# Substitutions in a minibinder against a DinB superfamily protein

Target, a DinB superfamily protein from Actinomycetes: MDSTANERTMLEQMLDVQRGEIAALLEGINESQARASLVPSLTTLLGLVKHATFVERVWFHSRVAGVPREELAIPVTVDESFVLVDEDTVDSVRAAYLEACARSREIAAQHDLDNEWEWHGRPVSLRFVHLQLVQELARHAGHGDILVEKLRAAG

Starting minibinder, 73 residues: GLPDTGEPFDFSRVDDYSQDELFELLRRYDLNYWRAEAKGDPKAPAFHEIVVRLFDTLVERYGFAAVLRNGPP

Predicted structure:
């Protein structure tokens, strides 16, 4: 981390910090813990990482790169992005997340921070996309930290 | 329930819905837009126009932060 880096490098480093925090939520977590329903919402540790994968695919893979949504296995709703299927494992979900992040980095590298795309009738820059994801992933990493705390207390 | 999002939204009835219901409608119309666009459906522009109007309406009513948090990405 270079805290004196230029804007682009700083945005990339800060996003990668939060991507790392999301992936780290599953470190040392077994399958039962990952799926544990610890709060009234649909939120689970595994679901948070699945949701983060959905967020990467919508913003970078679909919006920026233009890949059709049906090719990205993007669910219908945000709530569905948290839904787990029997085939989901700690390893498979973590690997899919890391792969999605790597692809997002490749896509972002092809554009200037001032390049724009449409978001519900409004222009958004690549700069906005980075900042928005930093704050969204930080929120979800914080949600995950509390779930890990609850698991440790129960355990 | 919610109106059929395969049909145009009646903006004169926007006050009939709660905040949660309006955000759900925004999400559903956004999905209909993406599905229609993917298959070249001529309805895609109409769904998009509804998404844009709902998005602006919800920003005006509830603020940008609420829409960023609860709206479709």

In the starting model, binder helix 2 lay along target residues E118 to R122, helix 1 met target R69 and V76, and helix 3 reached target W119, F128, Q132 and R139. The binder's tail ended against target F54, V58 and W59.

All structures and binding effects were computed rather than measured. Each step began from the best design so far, and its substitutions were carried forward only if the prediction improved.

## Step 1: V52N and F55W

V52N with F55W gave a poorer predicted binder. Binder N52 added a hydrogen bond to the backbone of target G121, but W55 lacked the phenylalanine's contact with target R122, and binder V51 lost target H120. The larger ring may have fitted badly, though either substitution could have been responsible.

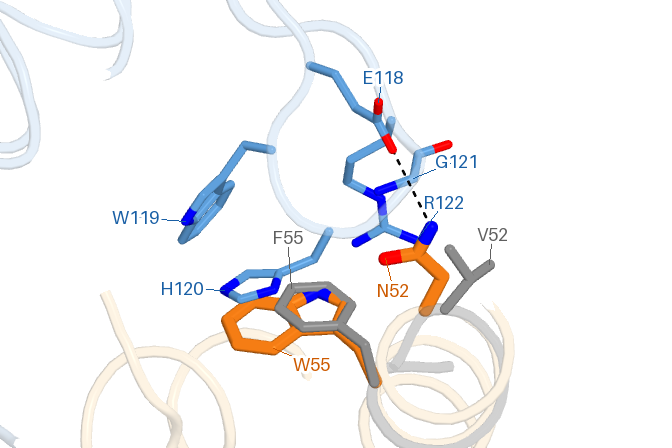
V52N and F55W beside target E118 to R122, with old side chains gray, new ones orange and target residues blue. Dashes in these pictures mark polar contacts in a single prediction; a bond that most other predictions lack is treated as absent in the text.

## Step 2: W34H and F64P

Together, W34H and F64P left predicted binding about the same. The histidine stayed against target R69, as the tryptophan had, and added a hydrogen bond. The proline gave up the phenylalanine's contacts with target W119 and F128. The effects may have been small or may have cancelled.

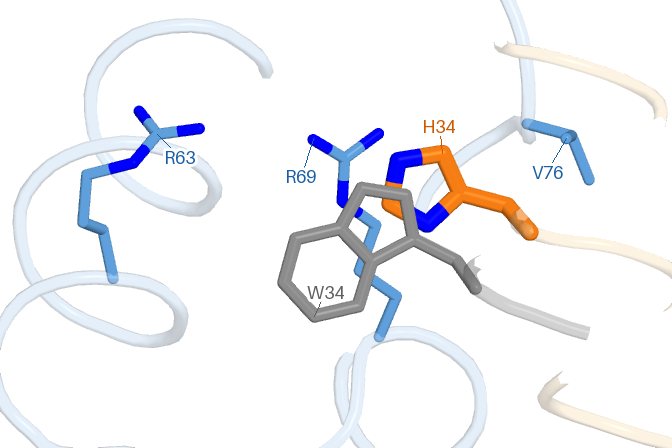
W34H near target R63, R69 and V76.

## Step 3: L68G

L68G was computed to be unfavorable. The leucine had rested against target W119 and Q132, which glycine hardly reached. Lost packing, and perhaps glycine's tendency to loosen a helix, seemed to outweigh the new contacts made by binder P73.

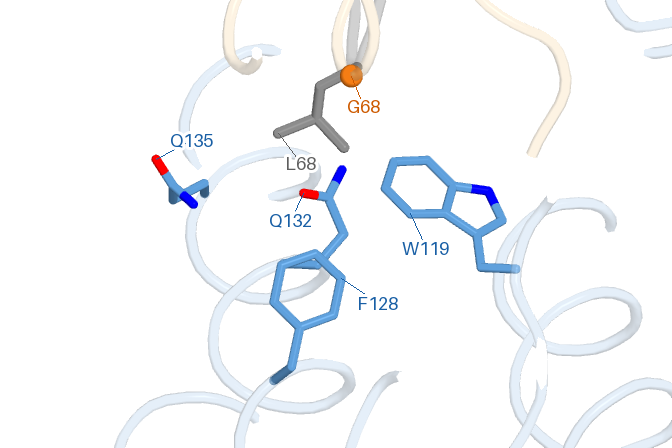
L68G facing target W119, F128, Q132 and Q135.

## Step 4: W34H and V59L

The predicted effect of W34H with V59L was positive, and both were kept. Binder position 34 stayed in contact with target R69, while L59 settled against target R122, which valine had only grazed. Leucine's longer reach was a plausible cause, although neither substitution was tested alone.

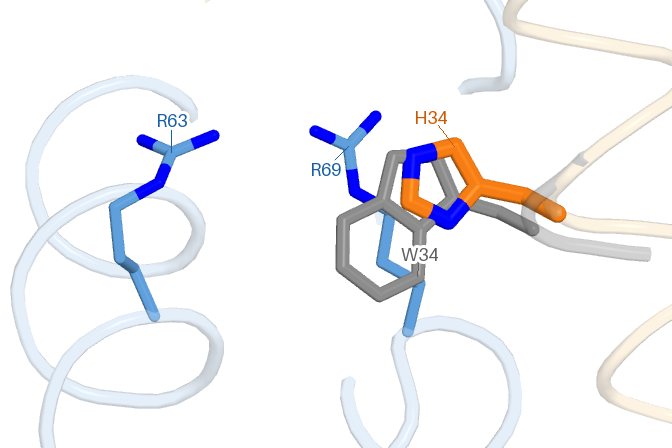
W34H beside target R63 and R69.

## Step 5: F64Y

F64Y was computed to be roughly neutral and was not kept. The tyrosine held on to target F128 but lost target W119, suggesting that the latter contact contributed little from this position.

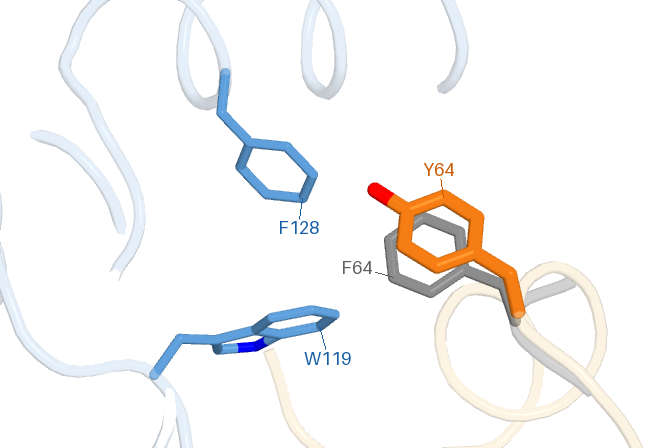
F64Y with target W119 and F128.

## Step 6: F64D and P73T

Combining F64D and P73T produced a far poorer predicted binder. The aspartate lost target W119 and F128. Binder P73 had nestled against target F54, V58 and V78, whereas threonine made only backbone hydrogen bonds, to target R63 and R69. Since position 64 had lost its contacts in step 2 without net harm, the tail's hydrophobic packing was a likely factor, though the new charge may also have been costly.

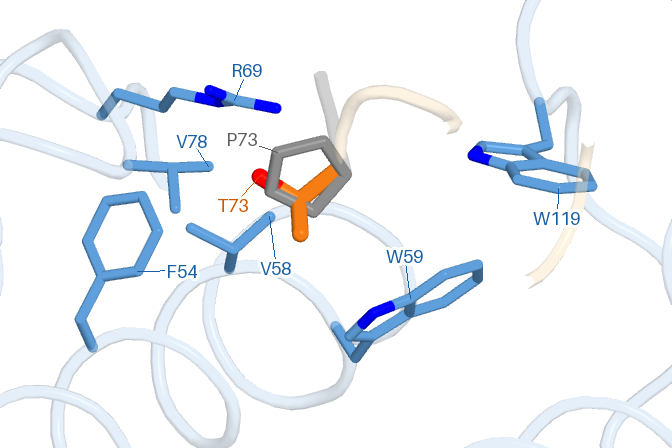
P73T near target F54, V58, W59 and V78.

## Step 7: P3A

P3A made no appreciable difference to predicted binding. Neither residue at this loop position near the binder's N terminus had a lasting contact with the target.

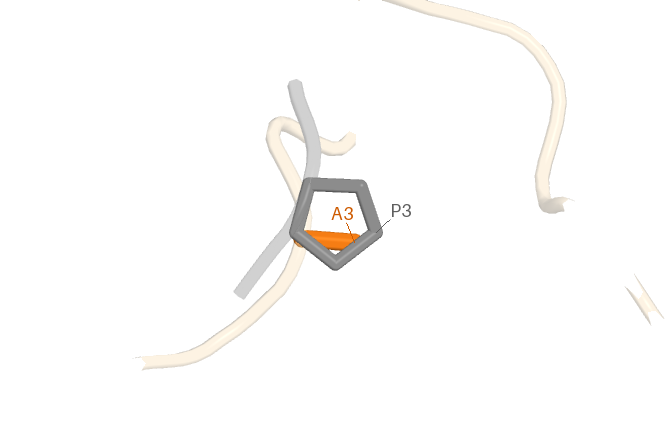
P3A, with no target residue close enough to be drawn.

## Step 8: F55L and D56T

F55L with D56T was expected to hurt greatly. The leucine retained target H120 and R122 but lost W119, and the threonine gave up the aspartate's faint contact with target R122. Binder V67 picked up target W119, apparently too little to replace an aromatic ring, a negative charge near the arginine, or both.

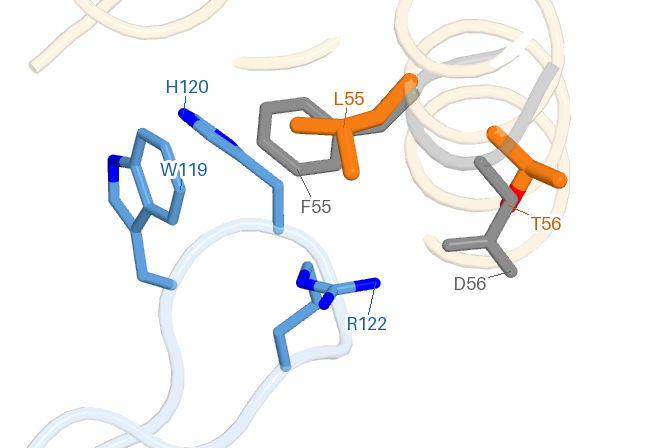
F55L and D56T opposite target W119, H120 and R122.

## Step 9: R35K

Predicted binding was essentially unchanged by R35K. The swap preserved the positive charge on binder helix 1, and neither side chain consistently engaged the target.

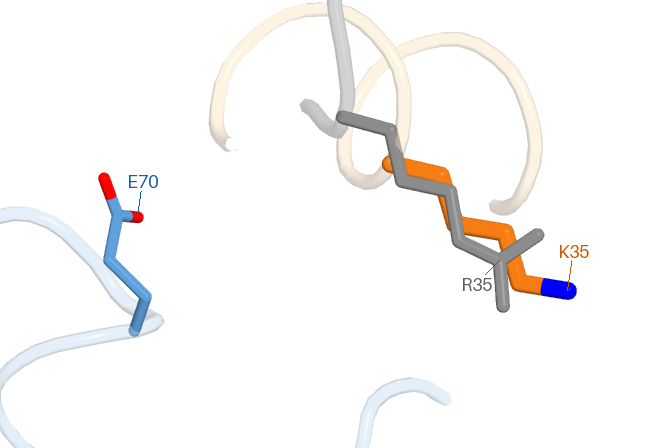
R35K near target E70.

## Step 10: V52Q and R69S

V52Q and R69S had a negative predicted effect. The glutamine kept valine's contact with target G121, added H120 and hydrogen-bonded to E118. The serine removed a like charge near target R139, but also the packing against it. These seemingly helpful changes in polar contacts left the result without a clear explanation.

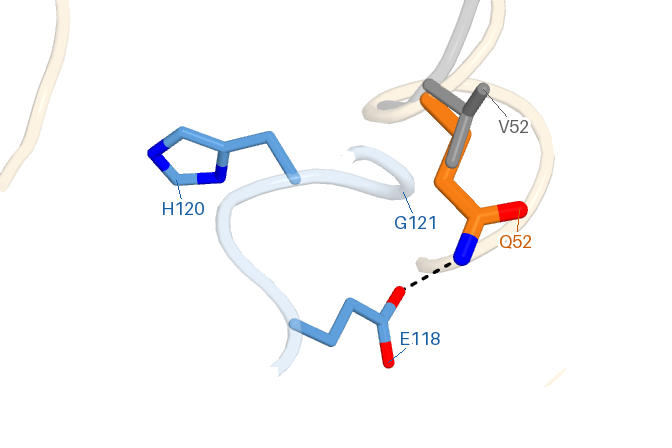
V52Q beside target E118, H120 and G121.

## Step 11: L59W

L59W yielded a better predicted binder, which became the best design so far. Both side chains lay against target R122. The broad indole probably covered more of the arginine, and may have offered a cation–π interaction that leucine could not.

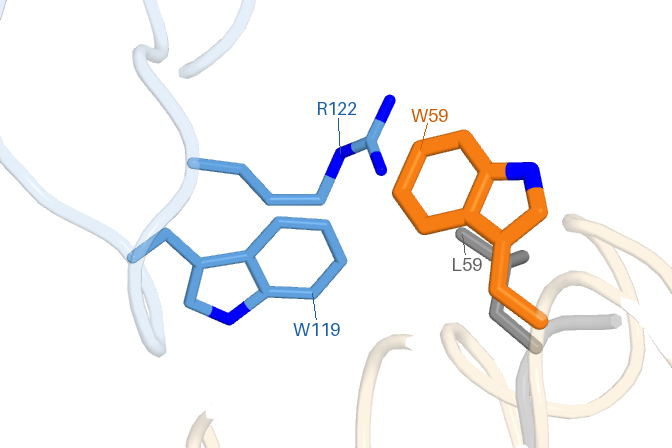
L59W with target W119 and R122.

## Step 12: A38G and V51R

The pair A38G and V51R was computed to be unfavorable. Binder position 38 only brushed target E70, before and after. Binder R51 traded valine's packing against target H120 for a hydrogen bond and formed a salt bridge with target E118, which lost its hydrogen bond to binder H48. The trade may have been poor, or glycine may have weakened helix 1.

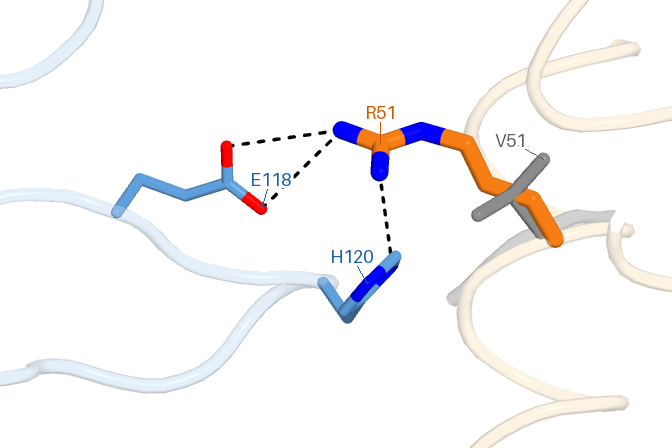
V51R facing target E118 and H120.

## Step 13: F55Y

F55Y was expected to hurt. The tyrosine met the same target residues, W119, H120 and R122, while W119 lost contact with binder F64 and gained a backbone hydrogen bond with binder P72. The added hydroxyl was perhaps hard to accommodate, though the contacts did not settle this.

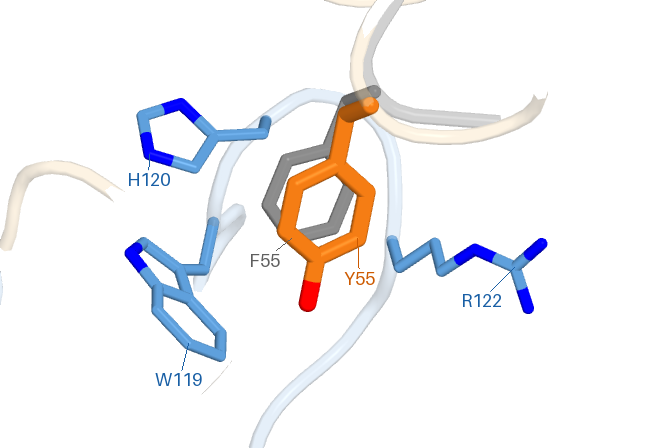
F55Y against target W119, H120 and R122.

## Step 14: V51S and R69E

With V51S and R69E, the design was a poorer predicted binder. The glutamate turned a like-charge pairing with target R139 into a salt bridge, but the serine lost valine's contact with target H120. As in step 12, nonpolar packing may have mattered more than a new ion pair.

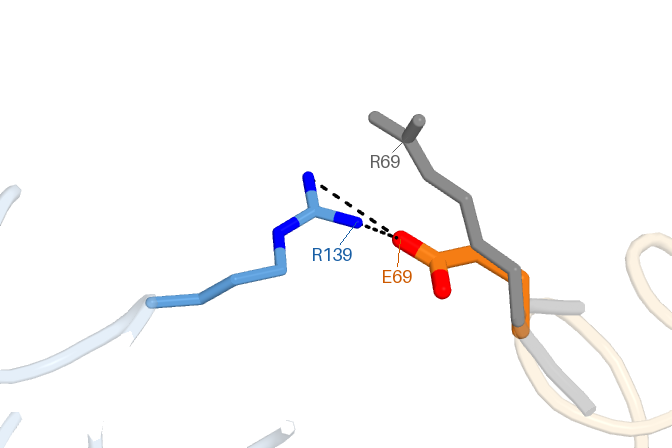
Binder R69E beside target R139.

## Step 15: L31A and G71A

L31A with G71A was computed to be strongly favorable, and both were carried forward. Binder A31 largely withdrew from target V76 and T77, and binder R35 came to lie against V76. In the tail, A71 met target W119, where glycine had made no stable contact.

Elsewhere, binder E60 gained a salt bridge with target R122, and binder L68 shifted from target W119 to F128. Binder F64 also lost target W119, and binder H48 lost its hydrogen bond to target E118. A smaller residue at 31 and a stiffer tail may have let the binder reseat, but neither substitution could be credited alone.

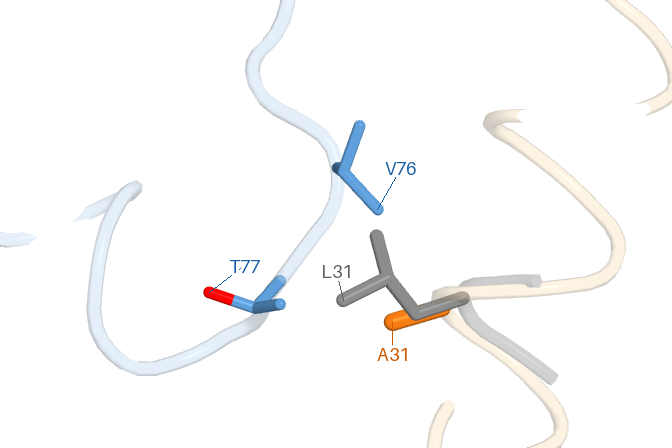
L31A next to target V76 and T77.

## Step 16: A38E and P72K

For A38E with P72K, the predicted effect was negative. The glutamate put a like charge beside target E70, where alanine had rested. The lysine formed a salt bridge with target E136 and leaned on W119, but lacked proline's backbone hydrogen bonds to target W119 and H120. Its binder neighbors A71 and P73 took over those bonds while losing some packing. Repulsion, a rearranged tail or both could have been responsible.

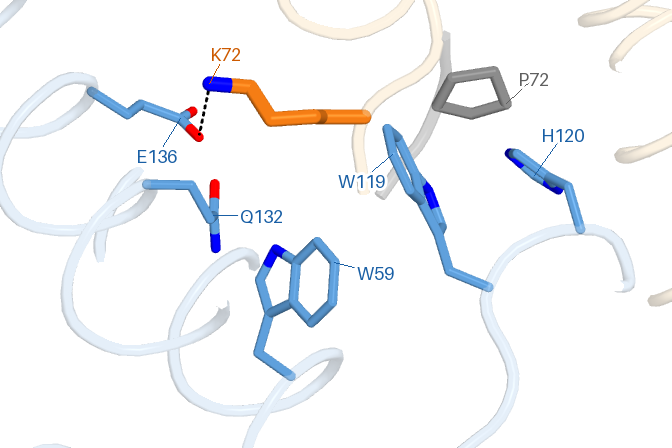
P72K among target W119, H120, Q132 and E136.

## Step 17: F64L

F64L was expected to have little effect and was not retained. Leucine preserved the contact with target F128, although binder L68 lost it. Target W119 gained binder W59, V67 and L68 while losing binder A71, apparently an even exchange.

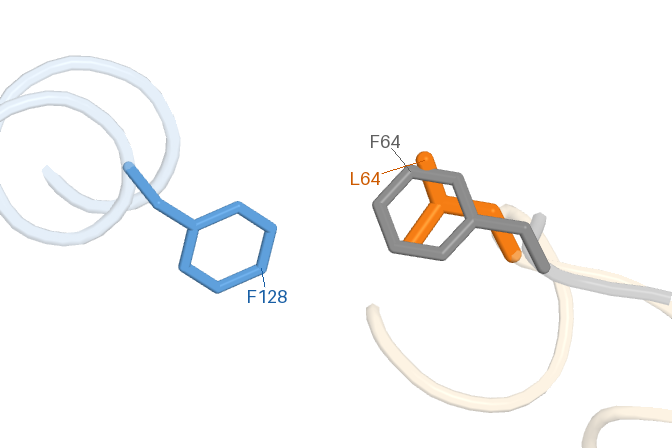
F64L beside target F128.

## The best design: L31A, W34H, V59W and G71A

The design from step 15 was the best overall, a far better predicted binder than the start, with a confidently modelled interface.

Final sequence: GLPDTGEPFDFSRVDDYSQDELFELLRRYDANYHRAEAKGDPKAPAFHEIVVRLFDTLWERYGFAAVLRNAPP

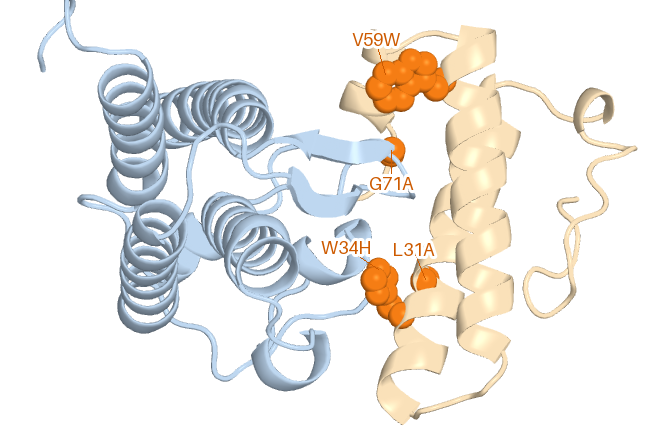
The final complex, with the target pale blue, the binder pale orange and side chains that differ from the start as orange spheres.

## What this target wants from a binder

The predictions favored close packing around target W119 to R122. On binder helix 2, that meant phenylalanine at 55, tryptophan at 59 and valines at 51 and 52, with acidic D56 and E60 near target R122. They also favored binder L68 and a tail of A71, P72 and P73, the last against the hydrophobic patch of target F54, V58, W59 and V78. Binder A31, H34 and A71 were supported only in paired substitutions, while position 64 accepted tyrosine or leucine.

The predictions argued against glycine at binder position 68 and even a modest change to F55. Variants with polar replacements at binder 51, 52, 72 or 73, or an acid facing target E70, also fared worse, though always alongside a second substitution. A new salt bridge was not enough to improve predicted binding in the variants that gave up packing at binder 51 or the proline at 72.